Client: This site on a Fibrella peptidylprolyl isomerase mixes aromatic and aliphatic side chains with charged loops and exposed backbone. How does a small helical binder cover the greasy parts without burying polar groups that have no partner?

Consultant: We can examine that through substitutions in a 67-residue minibinder. Every structure and every verdict on binding here comes from computation, not experiment.

Client: The target sequence is: MYLPDGTIHEIDSSETIIDVGGNATLVLMYSRVTNNNVVYTDSTAILEIQSLYRMLKNGYNFHDLAVKYSQDPGSYKSGGTLKPSTTDDYVPEFRSAVLALTKDGISRPFKTDFGYHIVQLVGVKEGLYTARHILLRVD

The starting binder is: MRLLRLFLRSLSGVIFLAQLERVYLREGLAEARRRFEAQLREIGEPISEAVEERFQRIIREIRRRAQ

Predicted complex (target, then binder):
């Protein structure tokens, strides 16, 4: 809901939009979800995820980058760590990326319907994969 | 219920819904509710009438697909 005169029009408590010089969408979304408040286009997400990939290859801590930059509300607080899984519940591109990795391996950036990811395979135990990821949302 | 809506449209959320369906079908409504409420606490979504209505829709869809 847009409010050009500064009046807040109630739509849903989670979707209030305030126009503050063209940054209203950023303010609304970022106060309520994850630590990264950027709204990406496809091209800006590509640039940023590639930058994160280079940081990871240069030894930056995956957990810390996920806490700071990941836009997956279900995993960012845990350094991107997902619950152990057989991978049958993963969307196809994410499943393929995880299954291509060895323990501690980090994927190249890839796209899903959620946006752009980097995933690391933490380990496999008794057929259950523990993976962690960083997501930049384009959805 | 913005947090829940954003969560359910995320990778973690899609995985959670698939797991919740299995929990419901194997362990029943009470355990599915406990898991759903635990997830609400993790993401910081307070319990509300809108959230309860979403849970009921999720359960109805699971029941529909199981038939």
């Amino acid at each position: 809901m847009y409010l050009p005169d500064g009046t807040i029009h109630e739509i849903d408590s989670s979707e209030t939009i305030i126009d503050v010089g063209g940054n209203a969408t950023l303010v609304l979304m970022y106060s309520r979800v994850t630590n990264n408040n950027v709204v990406y286009t496809d091209s800006t997400a590509i640039l940023e995820i590639q930058s994160l990939y280079r940081m990871l290859k240069n030894g930056y801590n995956f957990h810390d980058l996920a806490v700071k930059y990941s836009q997956d509300p279900g995993s960012y607080k845990s350094g991107g760590t997902l619950k152990p899984s057989t991978t049958d519940d993963y969307v196809p591109e994410f499943r393929s990326a995880v299954l291509a990795l060895t323990k501690d391996g980090i994927s190249r950036p890839f796209k899903t319907d959620f946006g752009y990811h980097i995933v690391q395979l933490v380990g496999v135990k008794e057929g259950l994969y523990t993976a962690r990821h960083i997501l930049l949302r384009v959805d | 219920m913005r947090l829940l809506r954003l969560f359910l449209r995320s990778l973690s959320g899609v995985i959670f819904l698939a797991q919740l369906e299995r929990v419901y079908l194997r362990e029943g409504l009470a355990e599915a509710r406990r898991r759903f409420e635990a997830q609400l606490r993790e993401i910081g979504e307070p319990i509300s009438e809108a959230v309860e209505e979403r849970f009921q829709r999720i359960i109805r869809e699971i029941r529909r697909r199981a038939q």

Each variant is compared with the template, the best design so far. What does binder Phe7→Pro do?

Consultant: It is predicted to be severely damaging. Phe7, in the binder's first helix, rests against target Gly74, and with proline the complex cannot be placed reliably. Proline removes the aromatic ring and a backbone NH, so it probably costs both contact and helix stability.

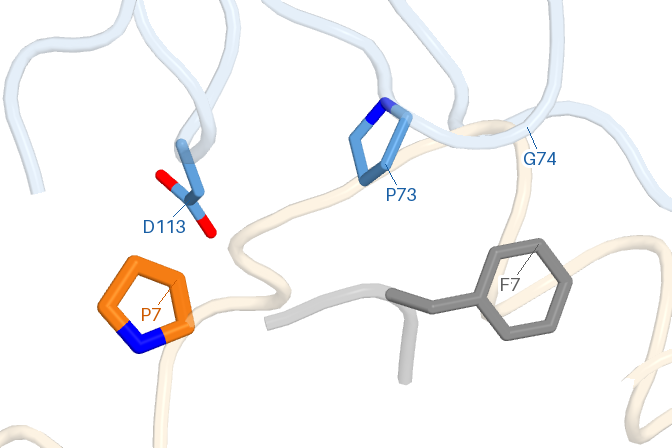
Phe7→Pro laid onto the template's pose near target Pro73, Gly74 and Asp113, with the old side chain gray, the new one orange and target residues blue. Each close-up shows one of several predicted models, with close polar atoms joined by dashes; the text follows the consensus of the predictions, so the two can differ.

Client: What about Leu3→Asn, Ser10→Glu and Gln39→Asp?

Consultant: Together they are predicted to diminish binding greatly, leaving no dependable pose. Leu3 lies against target Arg32 and Val33, loop residue Ser10 hydrogen-bonds to target Asp72, and Gln39 grazes target Lys83. Glutamate beside Asp72 could be repelled, but no substitution is isolated.

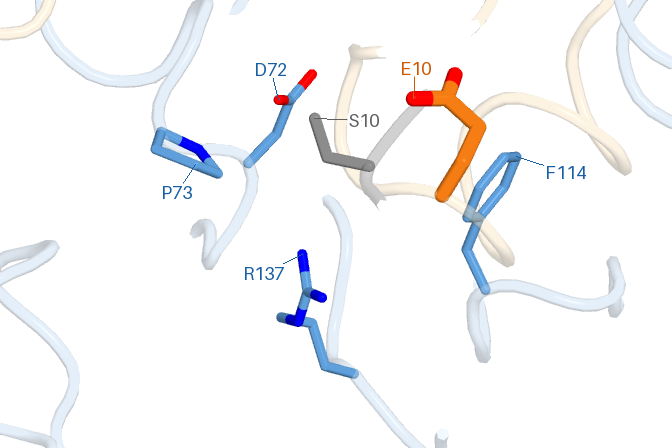
Ser10→Glu overlaid on the template's pose, with target Asp72, Pro73, Phe114 and Arg137.

Client: And Arg54→Glu?

Consultant: That is predicted to be tolerated, with essentially no change, and the template stays. Neither residue makes lasting target contact from the fourth helix, which probably explains why reversing the charge matters so little.

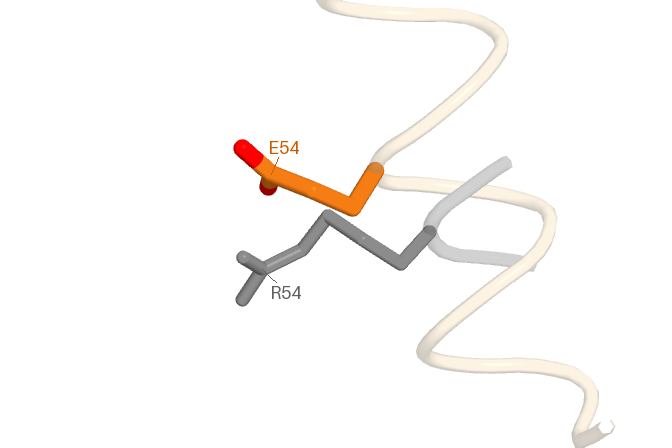
Arg54→Glu, with no target residue close enough to be drawn.

Client: How does Ile15→Glu fare?

Consultant: It is predicted to be very damaging. Ile15, in the second helix, sits against target Asp89 and Tyr90, whereas the glutamate variant has no trustworthy pose. A carboxylate plausibly suits neither the neighbouring acid nor burial against a ring.

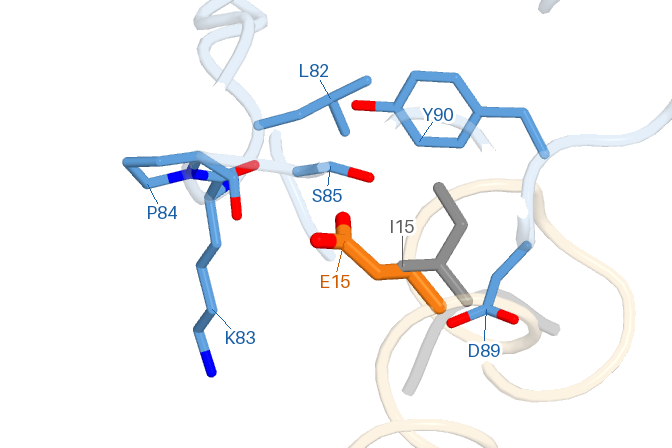
Ile15→Glu among target Leu82, Ser85, Asp89 and Tyr90.

Client: Suppose we combine Arg2→Gln, Leu6→Phe and Phe7→Leu?

Consultant: The combination is predicted to diminish binding sharply. In the template, Arg2 skims target Glu15 and Tyr30, Leu6 meets target Val33, and Phe7 covers target Gly74. The variant's placement is uncertain. Positions 6 and 7 remain hydrophobic, so shape may matter, though Arg2's charge is lost too.

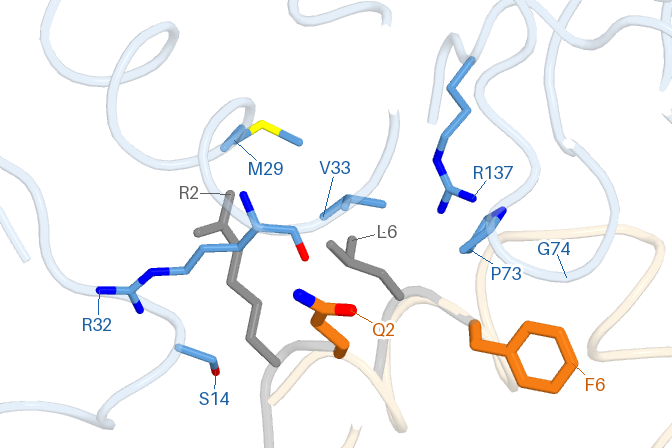
Arg2→Gln and Leu6→Phe superimposed on the template's pose, near target Arg32, Val33 and Pro73.

Client: What happens with Leu6→Lys, Ile15→Ser and Gln19→Met?

Consultant: This set is predicted to be highly damaging, and no clear binding mode emerges. Polar side chains replace the hydrophobic ones facing target Val33 and Tyr90, while Gln19 only brushes target Pro84 and Asp89. Lost nonpolar contact is a reasonable guess, but the blame cannot be divided.

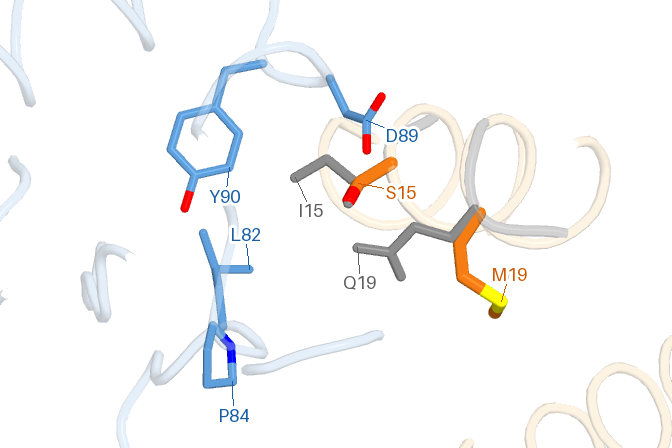
Ile15→Ser and Gln19→Met laid onto the template's pose, beside target Pro84, Asp89 and Tyr90.

Client: What of Arg5→Lys?

Consultant: It is predicted to be tolerated, with no real gain, so we keep the template. This first-helix position retains its positive charge and has no persistent target partner either way.

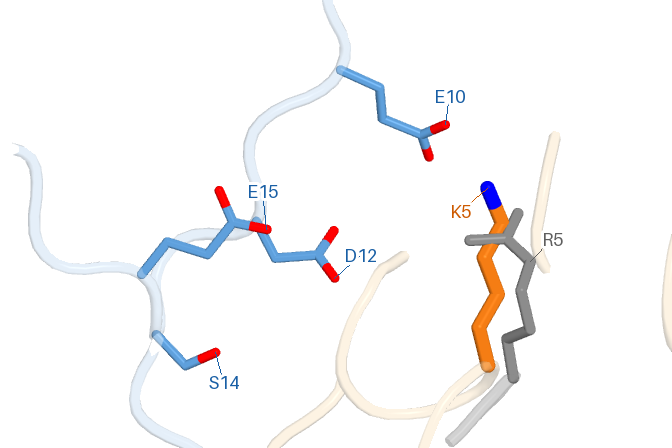
Arg5→Lys with target Glu10, Asp12, Ser14 and Glu15.

Client: And Ser12→His?

Consultant: That is predicted to diminish binding substantially. Ser12, early in the second helix, hydrogen-bonds to target Asp72 and fits against Gly74. With histidine the pose becomes unreliable, perhaps because a ring cannot reproduce the short hydroxyl's close approach.

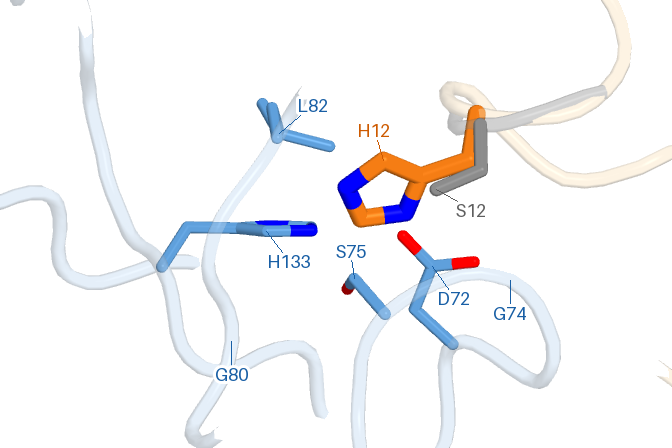
Ser12→His overlaid on the template's pose, near target Asp72, Gly74 and Leu82.

Client: How about Arg9→Asp, Ser10→Asp and Ser12→Asn?

Consultant: They are predicted to be severely damaging as a group, with no credible pose. Aspartate at position 9 might relieve repulsion between Arg9 and target Arg137. However, both serines that bond to target Asp72 disappear, and the new acids near it could outweigh any relief.

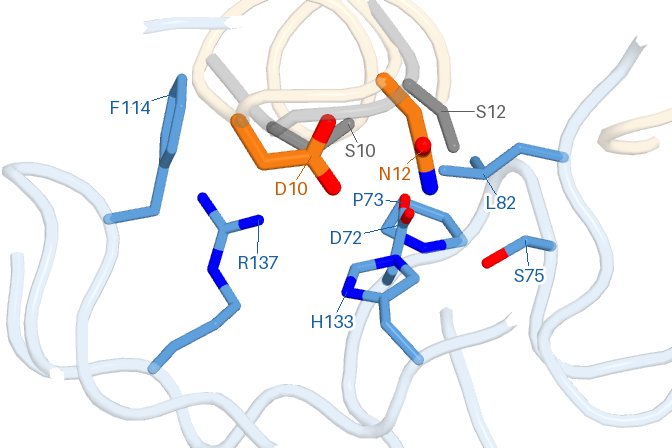
Ser12→Asn and Ser10→Asp laid onto the template's pose, with target Asp72, Pro73 and Arg137.

Client: What does Ile15→Ala do?

Consultant: It is predicted to boost binding greatly, and this variant becomes the template. Alanine still touches target Asp89 and Tyr90, but the binder shifts. Its Leu11 gains contact with target Leu82 and Tyr90, plus a backbone hydrogen bond to Asp72. In exchange, Leu3 leaves target Val33, Phe7 leaves target Gly74, and Ser10 loses its bond to Asp72. The smaller side chain may let Leu11 settle more fully into the target's aromatic pocket.

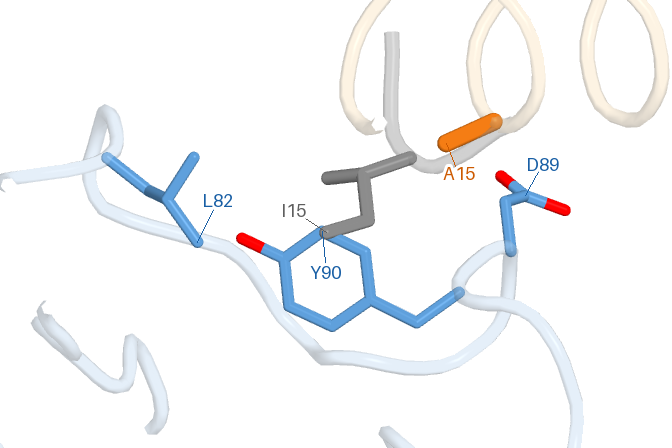
Ile15→Ala beside target Leu82, Asp89 and Tyr90.

Client: On that template, what about Leu11→Gln?

Consultant: It is predicted to be strongly damaging. Leucine contacts target Leu82, Tyr90, Phe94, Phe114 and His133. Glutamine keeps Tyr90 and Phe94 and hydrogen-bonds to the target backbone at Asp89 and Val91. The pose moves, restoring some first-helix contacts but pulling Ala15 off target Asp89 and Tyr90. The new bonds apparently do not repay the lost packing.

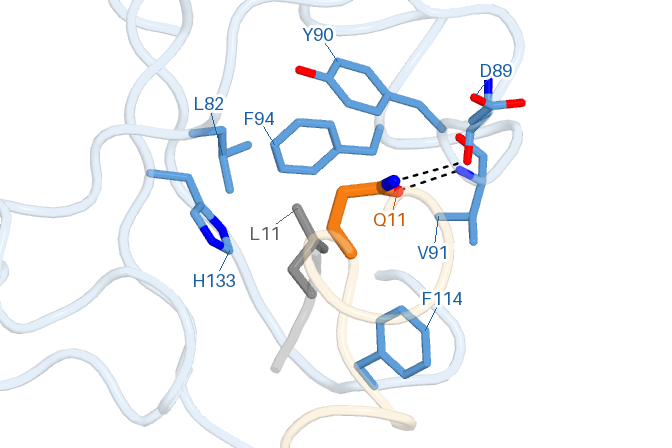
Leu11→Gln among target Asp89, Tyr90, Val91, Phe94 and Phe114.

Client: And Leu11→Gln with Ala15→Ile and Glu27→Arg?

Consultant: This trio is predicted to be highly advantageous, and all of it passes into the new template. Gln11 again bonds to the target backbone at Asp89 and Val91, now touching Leu82 as well as Tyr90 and Phe94. Ile15 reaches target Leu82 and Ser85 in addition to Asp89 and Tyr90. As the pose shifts, binder Leu6 gains contact and a backbone hydrogen bond with target Arg137.

Isoleucine may supply the packing that glutamine lacked alongside alanine, which would make the best size at position 15 depend on position 11. Position 27 has no stable target contact before or after, but its contribution is not separated.

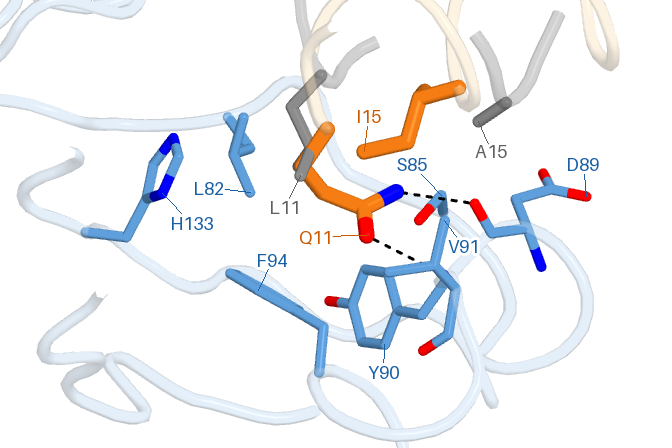
Leu11→Gln and Ala15→Ile with target Leu82, Ser85, Asp89, Tyr90 and Val91.

Client: From there, what do Arg9→Lys, Gln11→Pro and Ser12→Gly do?

Consultant: They are predicted to diminish binding markedly. Proline contacts target Phe94, Phe114, His117 and His133 but cannot make glutamine's hydrogen bonds. Glycine loses Ser12's bonds to target Asp72, and lysine loses Arg9's bond to the backbone of target Asp113. Any of these losses might contribute.

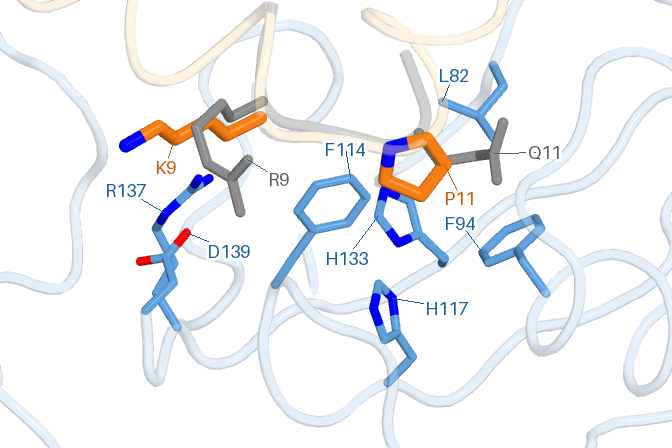
Gln11→Pro and Arg9→Lys near target Phe94, Phe114, His133 and Arg137.

Client: What about Gln11→Pro and Ser12→Gly with Ile15→Leu?

Consultant: That too is predicted to be very damaging. Proline lies among the target's rings without glutamine's bonds, both Gly12 and Ser10 lack bonds to target Asp72, and Leu15 misses target Leu82. Arg9 is retained, which casts suspicion on the pair of substitutions shared with the previous variant.

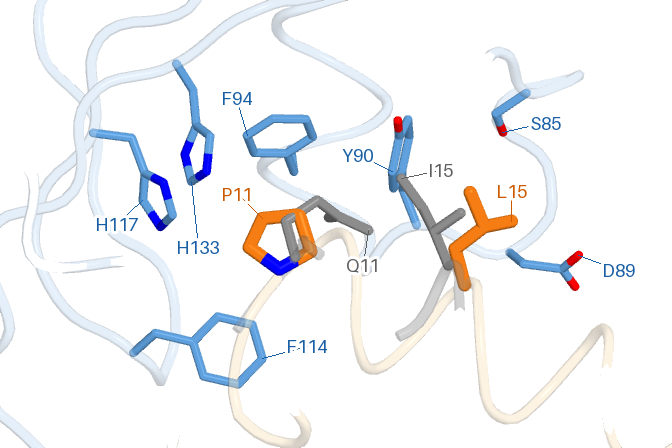
Gln11→Pro and Ile15→Leu with target Asp89, Tyr90, Phe94 and Phe114.

Client: And Arg9→Lys alone?

Consultant: It is predicted to be tolerated, leaving binding about level and the template unchanged. Lysine keeps the contact with target Phe114 and the backbone hydrogen bond to Arg137. The bond to target Asp113 goes, as do Ser12's backbone bond to target Asp72 and Gln39's bond to target Lys83. These seem dispensable here, so lysine alone is unlikely to explain the earlier loss.

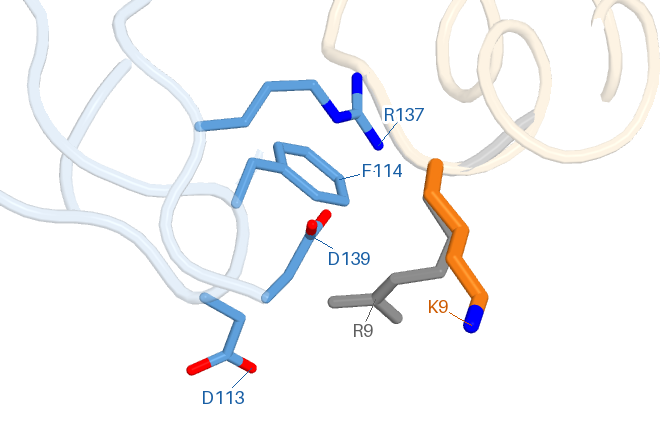
Arg9→Lys beside target Asp113, Phe114, Arg137 and Asp139.

Client: How does Gln11→Asn fare?

Consultant: It is predicted to diminish binding greatly. Asparagine touches target Leu82, Phe94, Phe114 and His133 but makes no bonds to the backbone of Asp89 and Val91. Binder Ile15 also loses target Ser85 and Asp89. One methylene shorter, the amide probably falls short of its partners and sits unsatisfied among the rings.

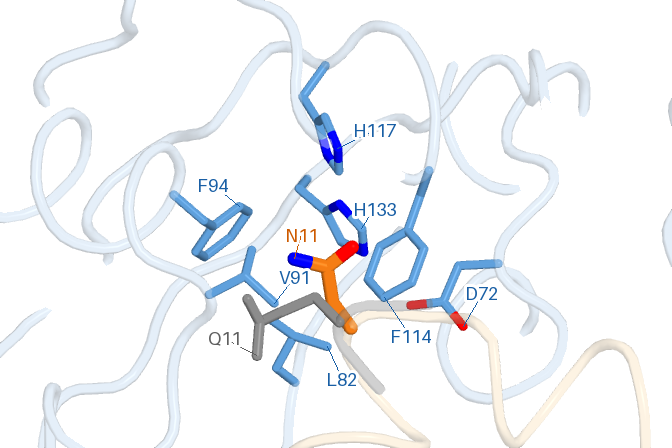
Gln11→Asn among target Leu82, Val91, Phe94, Phe114 and His133.

Client: What about Arg2→Tyr, Gln11→Ile and Ile15→Leu?

Consultant: These are predicted to be strongly damaging together. Tyr2 settles against target Tyr30 and Val33, and Ile11 contacts the aromatic pocket broadly. Yet glutamine's hydrogen bonds vanish, Leu15 loses target Leu82 and Ser85, and Leu6 loses its backbone bond to target Arg137. Extra hydrophobic contact seemingly fails to compensate, though no single cause is established.

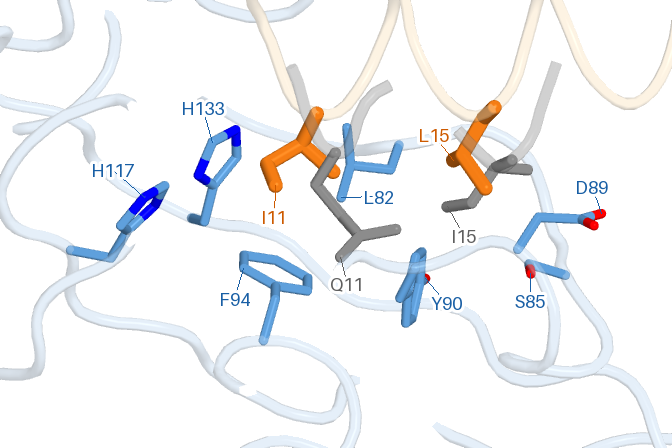
Gln11→Ile and Ile15→Leu with target Leu82, Ser85, Tyr90 and Phe94.

Client: And Arg2→Asp, Arg9→Ile and Ile15→Lys?

Consultant: The set is predicted to diminish binding severely, and the binder has no convincing placement. Arg2 only grazes target Val33, but Arg9 engages target Asp113, Phe114 and Arg137. Lysine at position 15 would put a charge against target Leu82 and Tyr90, one plausible cause among several.

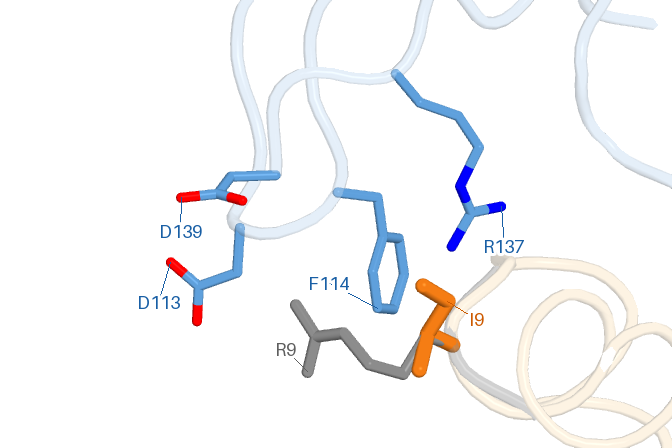
Arg9→Ile overlaid on the template's pose, near target Asp113, Phe114 and Arg137.

Client: What happens with Arg9→Glu, Gln11→Pro and Val14→Gln?

Consultant: They are predicted to be heavily damaging. Glu9 forms a salt bridge with target Arg137, replacing a like-charge encounter. But Pro11 forfeits glutamine's bonds, Gln14 keeps target Phe114 while losing Val91, and Ile15 slips off target Ser85 and Asp89. Whatever the salt bridge offers appears to be outweighed.

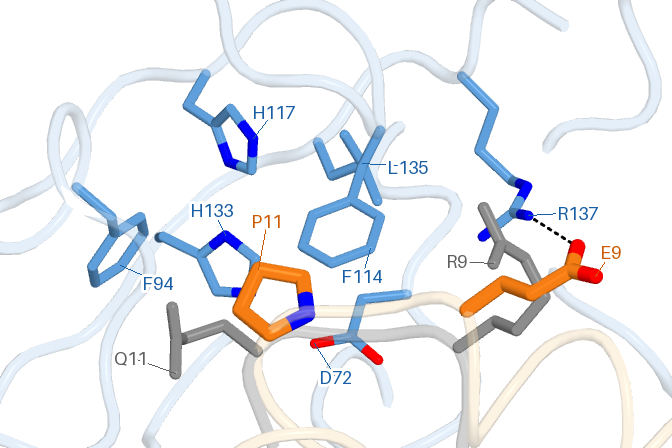
Gln11→Pro and Arg9→Glu with target Phe94, Phe114, His133 and Arg137.

Client: Which design is best overall?

Consultant: The template carrying Leu11→Gln and Glu27→Arg, with position 15 back at its original isoleucine. It is predicted to bind far better than the start, with a confidently modelled interface.

Its sequence is: MRLLRLFLRSQSGVIFLAQLERVYLRRGLAEARRRFEAQLREIGEPISEAVEERFQRIIREIRRRAQ

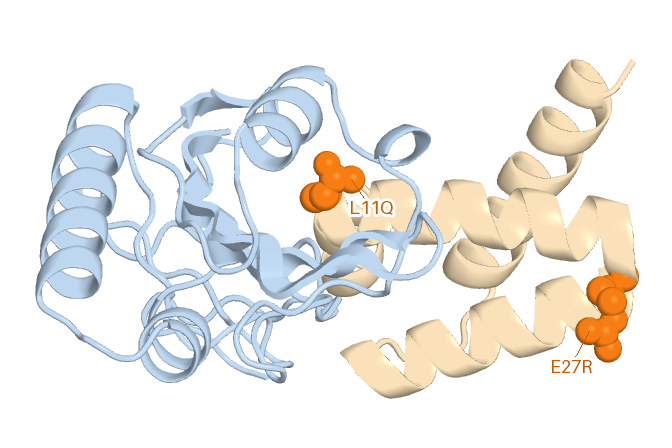
The whole final complex, target pale blue and binder pale orange, with side chains that differ from the start as orange spheres.

Client: So what does this target want from a binder?

Consultant: The predictions favor treating binder positions 11 and 15 as a pair. The best has Gln11 reaching through the aromatic pocket to the target backbone at Asp89 and Val91, with Ile15 covering target Leu82 and Tyr90. Leu11 with Ala15 is a lesser solution.

They also favor serines at 10 and 12 for target Asp72, arginine or lysine at 9 against target Phe114, and hydrophobic Leu3, Leu6, Phe7 and Val14 around the pocket, although several of these were changed only in combination. The final model adds salt bridges from Arg22 to target Asp89 and Glu42 to target Lys83, neither probed by substitution. Positions 5 and 54 appear permissive.

The predictions argue against proline at 7 or 11, a shorter amide at 11, Gln11 paired with Ala15, bulk at 12, charge at 15 and acids near target Asp72.